User: What surface of fungal nuclear transport factor 2 does this nanobody cover?

Target: MSVDFNAVATEFCNFYYNQFDSDRSQLGNLYRNESMLTFETSQLQGARDIVEKLASLPFQKVAHRISTLDAQPASANGDILVMVTGELLIDEEQNAQRYSQVFHLIPDNGSYYVFNDIFRLNYS

Starting nanobody: QWQLVESGGGLVQAGGSLRLSCTASGFKFSLFMWGWYRQTAGNEREWVAWIGPSGMKFYADSVKGRFTISRDNAKNTVYLQMNSLKPEDTAVYYCAANRSWDTDSPPRLYWGQGTPVTVSS

Folding the sequences together gives this model.
């Protein structure tokens, strides 16, 4: 039986956004030294720098909502490409921001870590 | 209508082990993600471990290699086996349920009442 990459991507994203929205400073073990994040125009490599960037984002409250989630094998090696679109409610703002995010998930000892992470707010 | 009941906490010496259990009712247990969080006095709750419907597991760095999460769908129970306990593991441990993503609702956590764990030096 092949891995159900749709189930993996869904479970990962539910965990990721729940943890991000509750305490993004604790996301570090989802990344590795070789992981890369593009967050808007900032590019960072390594778990420490990535988590430091996320923790420094200028908001106190955030809530992610997933509108669409697509997943497929990223290669023949069991890694998964995940594409998310959704809405982001920041602090006391009345209007949600729209976002897109891509995760590249690498299998690791019965779980996954993020090798690539690309986040963008969607500008019309 | 729903209920989460943690058990298995207590007092243990450093280096010892405990097994926490969380029994759920009023949930479609097999479809949920399940996790453990912990909280020390005056601090925010921090995540410890998560397990998904497919058996995929996530651990905080501070517990990786020492703690093991598992689930028993037939008993509607999630477990946390805690080995090589340290005084810094002292906290109230909470069971958490998270509904799998769908298009209708934002995700949210459902919490138990907590079970205290004290690790003495």
């Amino acid at each position: 039986m092949s891995v159900d990459f749709n189930a993996v991507a869904t479970e990962f994203c539910n965990f990721y956004y729940n943890q991000f929205d509750s305490d993004r400073s604790q996301l570090g073990n989802l990344y590795r030294n070789e992981s890369m994040l593009t967050f808007e125009t900032s590019q960072l490599q390594g778990a420490r720098d990535i988590v430091e960037k996320l923790a420094s984002l200028p908001f106190q409250k955030v809530a992610h909502r997933i509108s669409t989630l697509d997943a497929q094998p990223a290669s023949a090696n069991g890694d998964i490409l995940v594409m998310v679109t959704g809405e982001l409610l920041i602090d006391e703002e009345q209007n949600a921001q729209r976002y897109s995010q891509v995760f590249h998930l690498i299998p690791d000892n019965g779980s996954y870590y993020v090798f690539n992470d690309i986040f963008r707010l969607n500008y019309s | 209508q729903w209920q989460l009941v943690e058990s298995g906490g207590g007092l243990v010496q450093a280096g010892g082990s405990l097994r926490l259990s969380c029994t759920a009712s009023g949930f479609k247990f097999s479809l949920f993600m399940w996790g453990w969080y912990r909280q020390t006095a005056g601090n925010e709750r921090e995540w410890v471990a998560w397990i998904g419907p497919s058996g995929m597991k996530f651990y905080a760095d501070s517990v990786k290699g020492r703690f093991t999460i598992s689930r028993d769908n037939a008993k509607n129970t999630v477990y946390l086996q805690m080995n090589s306990l340290k005084p810094e593991d002292t906290a109230v441990y909470y069971c958490a349920a998270n509904r799998s993503w769908d298009t209708d609702s934002p995700p949210r956590l459902y919490w138990g009442q907590g079970t205290p764990v004290t690790v003495s030096s």

Expert: A largely helical face. The binder's CDR2 and framework lie against target Glu11, Phe15, Asn29 and the strand carrying Ser111 and Tyr112, while CDR3 reaches target Asn14 and Ile66. Numbering is sequential along each chain, without an antibody scheme. All structures and binding changes here are computed, not measured.

User: Where does the variant with binder substitutions p.Lys57Glu and p.Phe58Lys land relative to the parent, the best design so far?

Expert: Below it in predicted binding. The parent's Lys57 backbone hydrogen-bonds to target Ser111, and its Phe58 rests on target Phe12, Phe15 and Leu30. The variant has no reliable pose. A charge may suit that nonpolar patch poorly, but either substitution could be responsible.

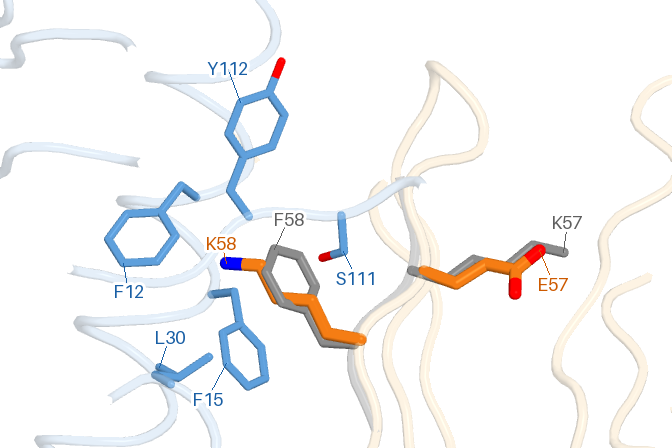
Substitutions p.Lys57Glu and p.Phe58Lys are overlaid on the parent's pose, with old side chains gray, new ones orange, and target residues including Phe12, Phe15 and Ser111 blue. Only one of the repeated predictions is pictured each time, with dashes for its possible hydrogen bonds; the text goes by what most predictions agree on, which may be fewer bonds.

User: True or false: p.Trp50Glu would cost some binding.

Expert: False; predicted binding is retained, though without a gain the parent stays. Both side chains lie against target Phe15, suggesting that this contact needs no aromatic ring.

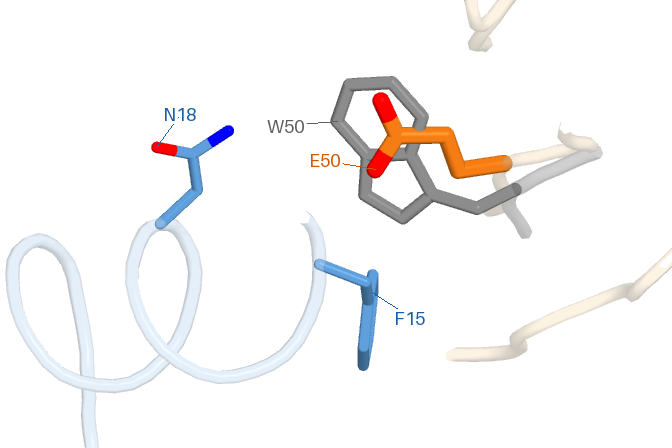
Substitution p.Trp50Glu appears beside target Phe15 and Asn18.

User: Are p.Pro53Arg and p.Phe58Ser tolerated together?

Expert: Yes, with modelled affinity about unchanged, so the parent stays. Binder position 53 trades packing against target Glu11 for a backbone hydrogen bond to it. Binder Ser58 gives up the nonpolar contacts but hydrogen-bonds to target Ser111. Gains may offset losses.

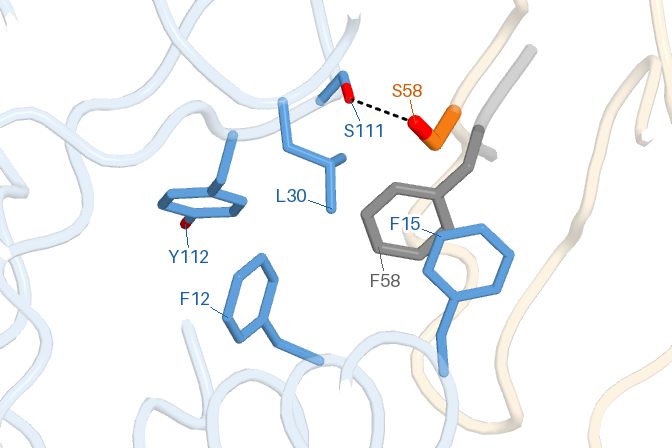
Substitution p.Phe58Ser is shown with target Phe12, Phe15, Leu30 and Ser111.

User: Is p.Asp104Gly neutral for binding?

Expert: Yes, it is predicted to be neutral and is not kept. Either residue at this CDR3 position only grazes target Arg65.

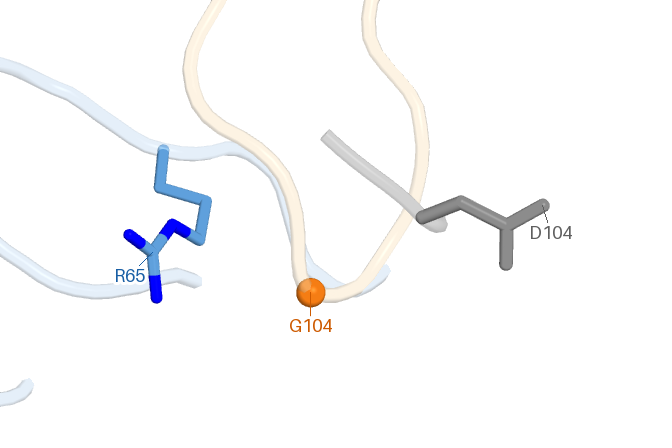
Substitution p.Asp104Gly appears near target Arg65, with the parent overlaid on the new pose.

User: Where does p.Asn98Asp land?

Expert: Below the parent, by prediction. Binder Asn98 in CDR3 lightly touches target Asn14 and Asn18. A negative charge may be unwelcome there, but the variant's placement is too uncertain to show why.

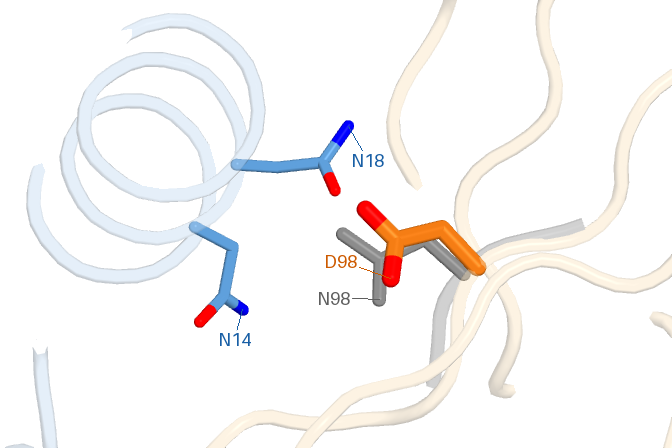
Substitution p.Asn98Asp is shown with target Asn14 and Asn18.

User: True or false: p.Trp101Ile would weaken binding.

Expert: False; it gains predicted binding and becomes the parent. The tryptophan lies against target Thr10, Ile66, Thr68 and Leu69. Isoleucine keeps the backbone hydrogen bond to target Asn14 and packs against Asn14, Tyr17 and Ile66, so a compact side chain may fit better between helix and strand. The framework gains hydrogen bonds to target Gln19 and Gln26, while binder Tyr59 loses one to target Asn29.

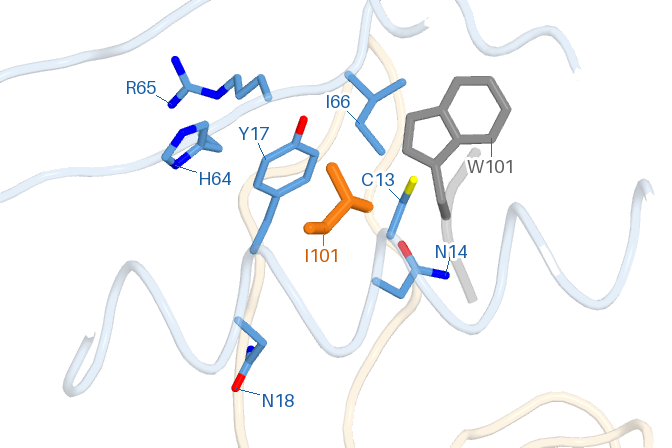
Substitution p.Trp101Ile sits among target Asn14, Tyr17 and Ile66.

User: Is p.Pro107Tyr tolerated without loss of affinity?

Expert: No, predicted affinity falls sharply. This CDR3 proline skims target Asn18, Asp21 and His64. Tyrosine may be too bulky, although there is no dependable pose to confirm that.

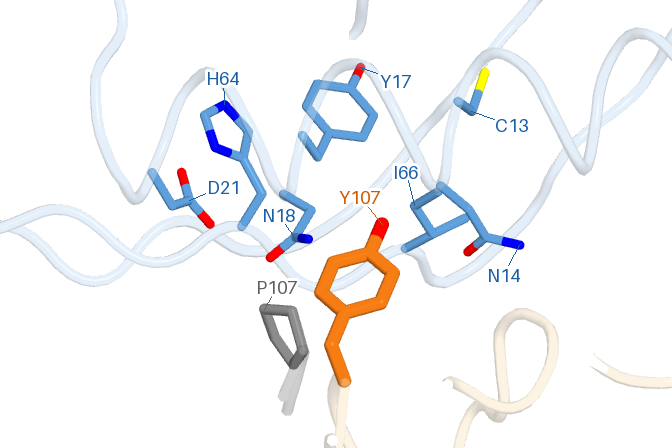
Substitution p.Pro107Tyr appears with target Asn18, Asp21 and His64.

User: Is p.Gly52Ala with p.Asn98Asp a neutral change?

Expert: No, it is predicted to be highly detrimental. The parent's Gly52 brushes target Glu11, and its Asn98 now packs against and hydrogen-bonds to target Asn18. The variant cannot be placed confidently. Aspartate is already unfavorable alone in the earlier parent, so alanine's share is unknown.

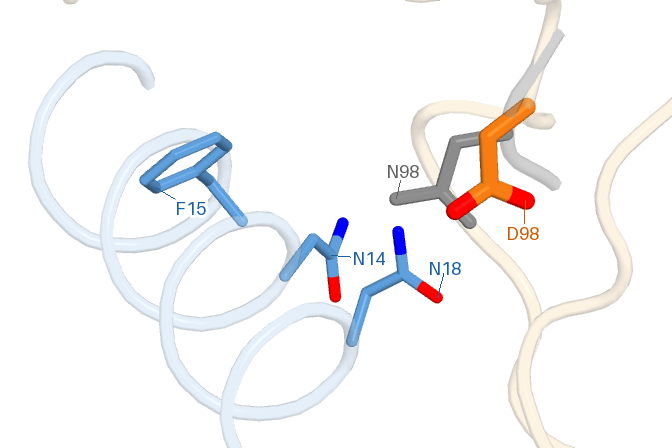
Substitution p.Asn98Asp is drawn beside target Asn14, Phe15 and Asn18.

User: Where does p.Ile101Val land relative to the parent?

Expert: On par in predicted binding, so isoleucine stays. Valine loses the contact with target Tyr17 but keeps the backbone bond to Asn14 and packing against Asn14 and Ile66, which apparently suffice.

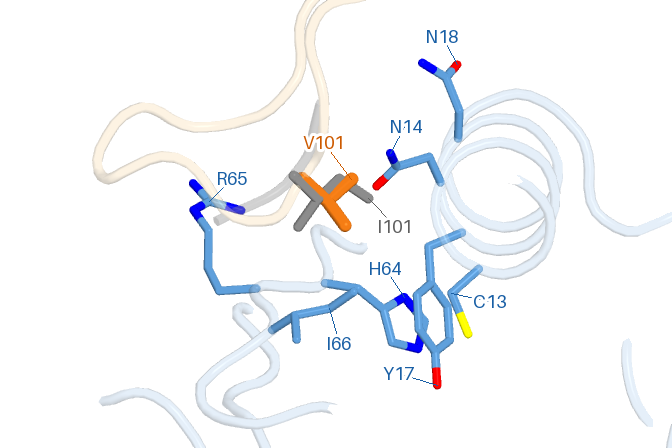
Substitution p.Ile101Val is shown among target Asn14, Tyr17 and Ile66.

User: True or false: p.Phe58Tyr with p.Thr103Arg would cost binding.

Expert: False; computed binding holds about level, and neither is kept. The tyrosine keeps target Phe15, trades Phe12 for Leu30 and Ser111, and hydrogen-bonds to the target's Tyr112 backbone. Binder position 103 goes from no stable contact to skimming target Arg65, Ile66 and Ser67. Lost framework bonds to target Gln19 and Gln26 may cancel any benefit.

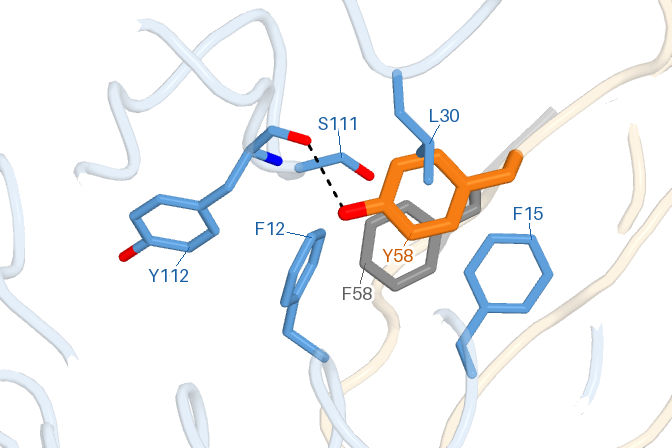
Substitution p.Phe58Tyr appears with target Phe15, Leu30, Ser111 and Tyr112.

User: Are p.Pro107Gly and p.Arg108Tyr tolerated together?

Expert: Yes, and predicted affinity even improves greatly, making this the parent. Both positions touch the target only lightly, around Asn18, before and after. However, binder Asp102 gains a backbone-to-backbone hydrogen bond with target Ile66, while some framework bonds disappear. CDR3 may settle better against the target strand, but neither substitution can be credited alone.

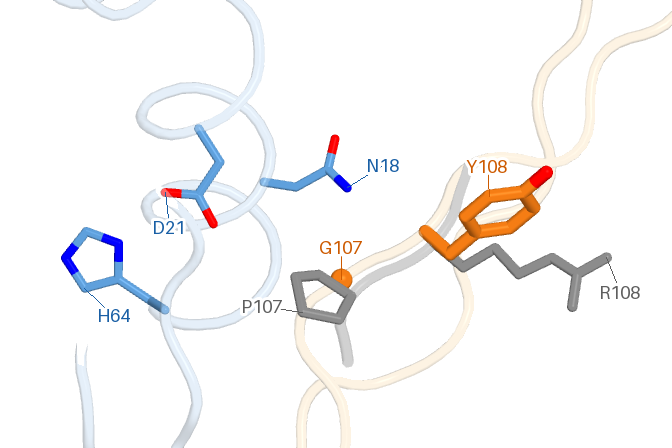
Substitutions p.Pro107Gly and p.Arg108Tyr are shown near target Asn18, Asp21 and His64.

User: Is p.Met56Gly neutral as far as binding goes?

Expert: No, the predicted loss is large. This CDR2 methionine lies against target Val8, Glu11, Phe12 and Tyr112, whereas glycine scarcely reaches Glu11. Binder Phe58 also loses target Phe15 and Leu30, suggesting that a side chain at 56 supports neighboring packing.

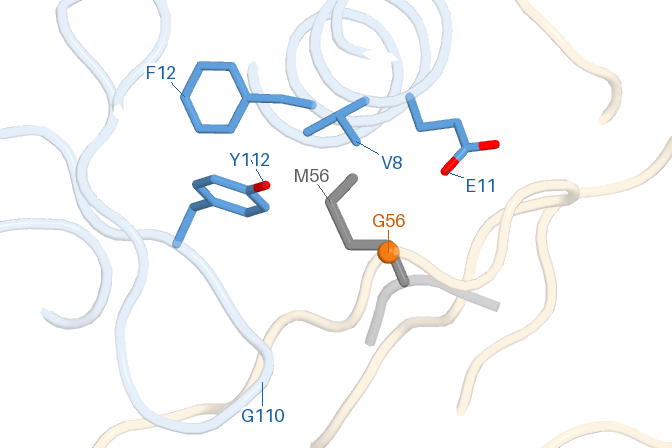
Substitution p.Met56Gly appears beside target Val8, Glu11, Phe12 and Tyr112.

User: Where does p.Met56Leu land?

Expert: Above the parent in predicted binding, and it is carried forward. Leucine keeps only target Val8 and Tyr112, but binder Trp50 gains packing against target Glu11, and binder Arg45 regains its backbone bond to target Gln26. A less flexible hydrophobic side chain may seat this region better.

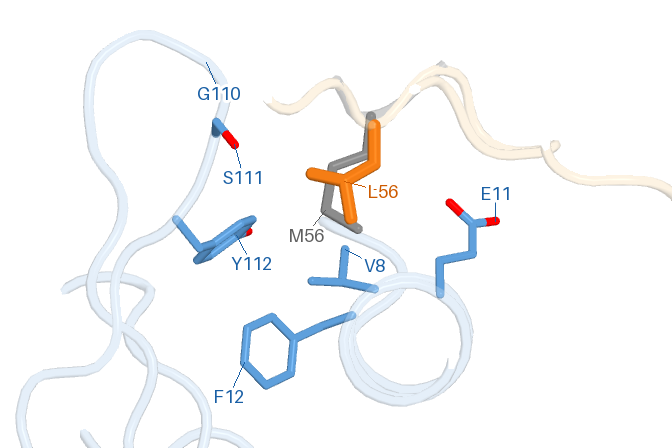
Substitution p.Met56Leu is drawn with target Val8, Glu11, Phe12 and Tyr112.

User: True or false: p.Asp102Thr would cost some binding.

Expert: False; binding is expected to stay similar, and the parent stands. Threonine preserves the backbone pairing with target Ile66, which apparently needs no negative charge.

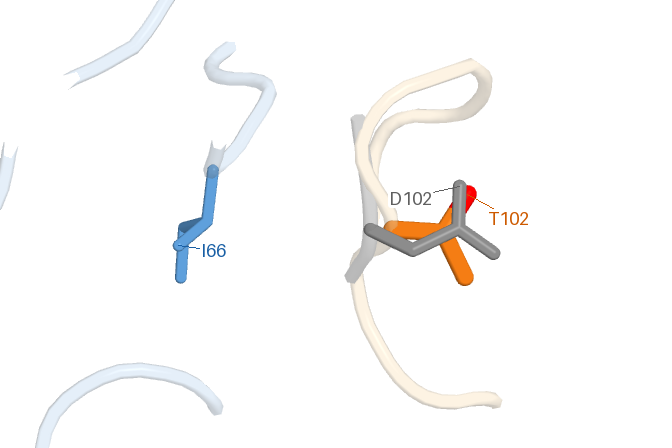
Substitution p.Asp102Thr appears beside target Ile66.

User: Is p.Asn98Thr tolerated?

Expert: No, modelled affinity drops steeply. Threonine still hydrogen-bonds to target Asn18, so the local contact does not explain it. Binder Trp47 loses its contacts with target Gln19 and Gln26, hinting at a wider shift.

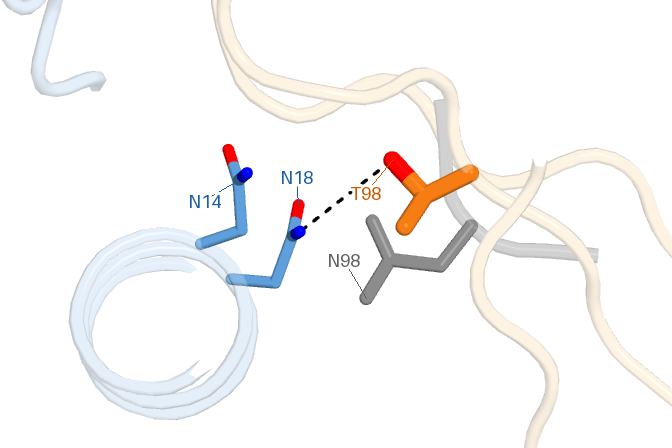
Substitution p.Asn98Thr is shown near target Asn14 and Asn18.

User: Is p.Asp102Glu a neutral change?

Expert: No, it is predicted to be detrimental. Binder positions 102 and 103 both lose their backbone bonds with target Ile66. Since aspartate and threonine each support that pairing, glutamate's extra length may disturb the loop.

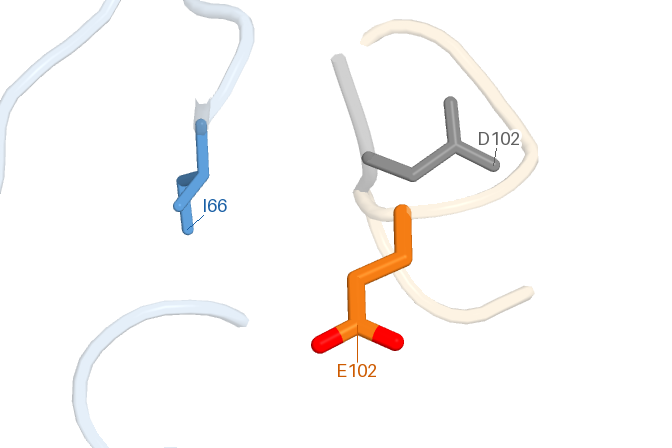
Substitution p.Asp102Glu is drawn next to target Ile66.

User: Where does p.Ser54Thr with p.Ile101Leu land?

Expert: Far below the parent in predicted binding. Binder Thr54 keeps serine's hydrogen bonds to target Glu11 and adds packing. Binder Leu101 touches target Thr10 and Asn14 but loses Tyr17, Arg65, Ile66 and the backbone bond to Asn14. Binder Asp102 also unpairs from target Ile66. This points toward leucine, though neither substitution is tested alone.

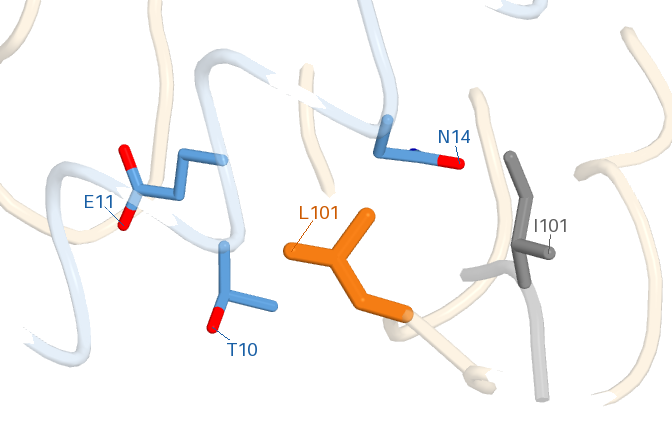
Substitution p.Ile101Leu appears with target Thr10, Glu11 and Asn14, with the parent overlaid on the new pose.

User: Which design is best overall?

Expert: The one carrying p.Met56Leu, p.Trp101Ile, p.Pro107Gly and p.Arg108Tyr. It is predicted to bind far better than the start, with a confidently modelled interface.

Final nanobody: QWQLVESGGGLVQAGGSLRLSCTASGFKFSLFMWGWYRQTAGNEREWVAWIGPSGLKFYADSVKGRFTISRDNAKNTVYLQMNSLKPEDTAVYYCAANRSIDTDSPGYLYWGQGTPVTVSS

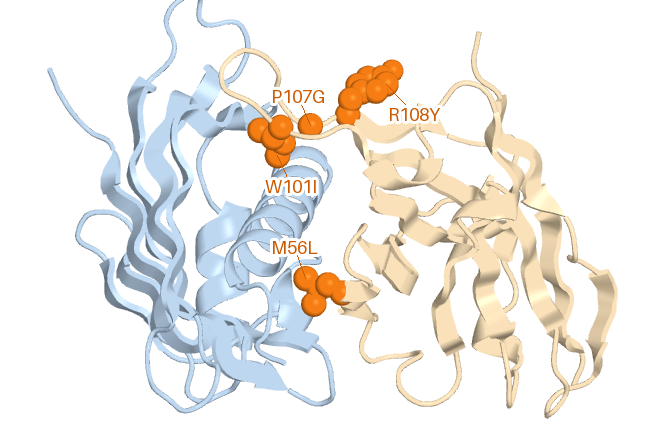
The whole final complex shows the target in pale blue and the binder in pale orange, with substituted side chains as orange spheres.

User: What does this target want from a binder?

Expert: In CDR3, the predictions favor a compact, beta-branched hydrophobic residue at 101, isoleucine or valine, against target Asn14 and Ile66. They favor aspartate or threonine at 102, where the backbone pairs with target Ile66, asparagine at 98 facing target Asn18, and glycine with tyrosine at 107 and 108.

In CDR2, they favor leucine at 56 against target Val8 and Tyr112. Binder Ser54 bonds to target Glu11, while binder Phe58 and framework Trp47 cover target Phe15 and its surroundings, though none of these three is shown to be essential.

The predictions argue against glycine at binder position 56, aspartate or threonine at 98, glutamate at 102 and tyrosine at 107, and against combining binder Glu57 with Lys58 or Thr54 with Leu101.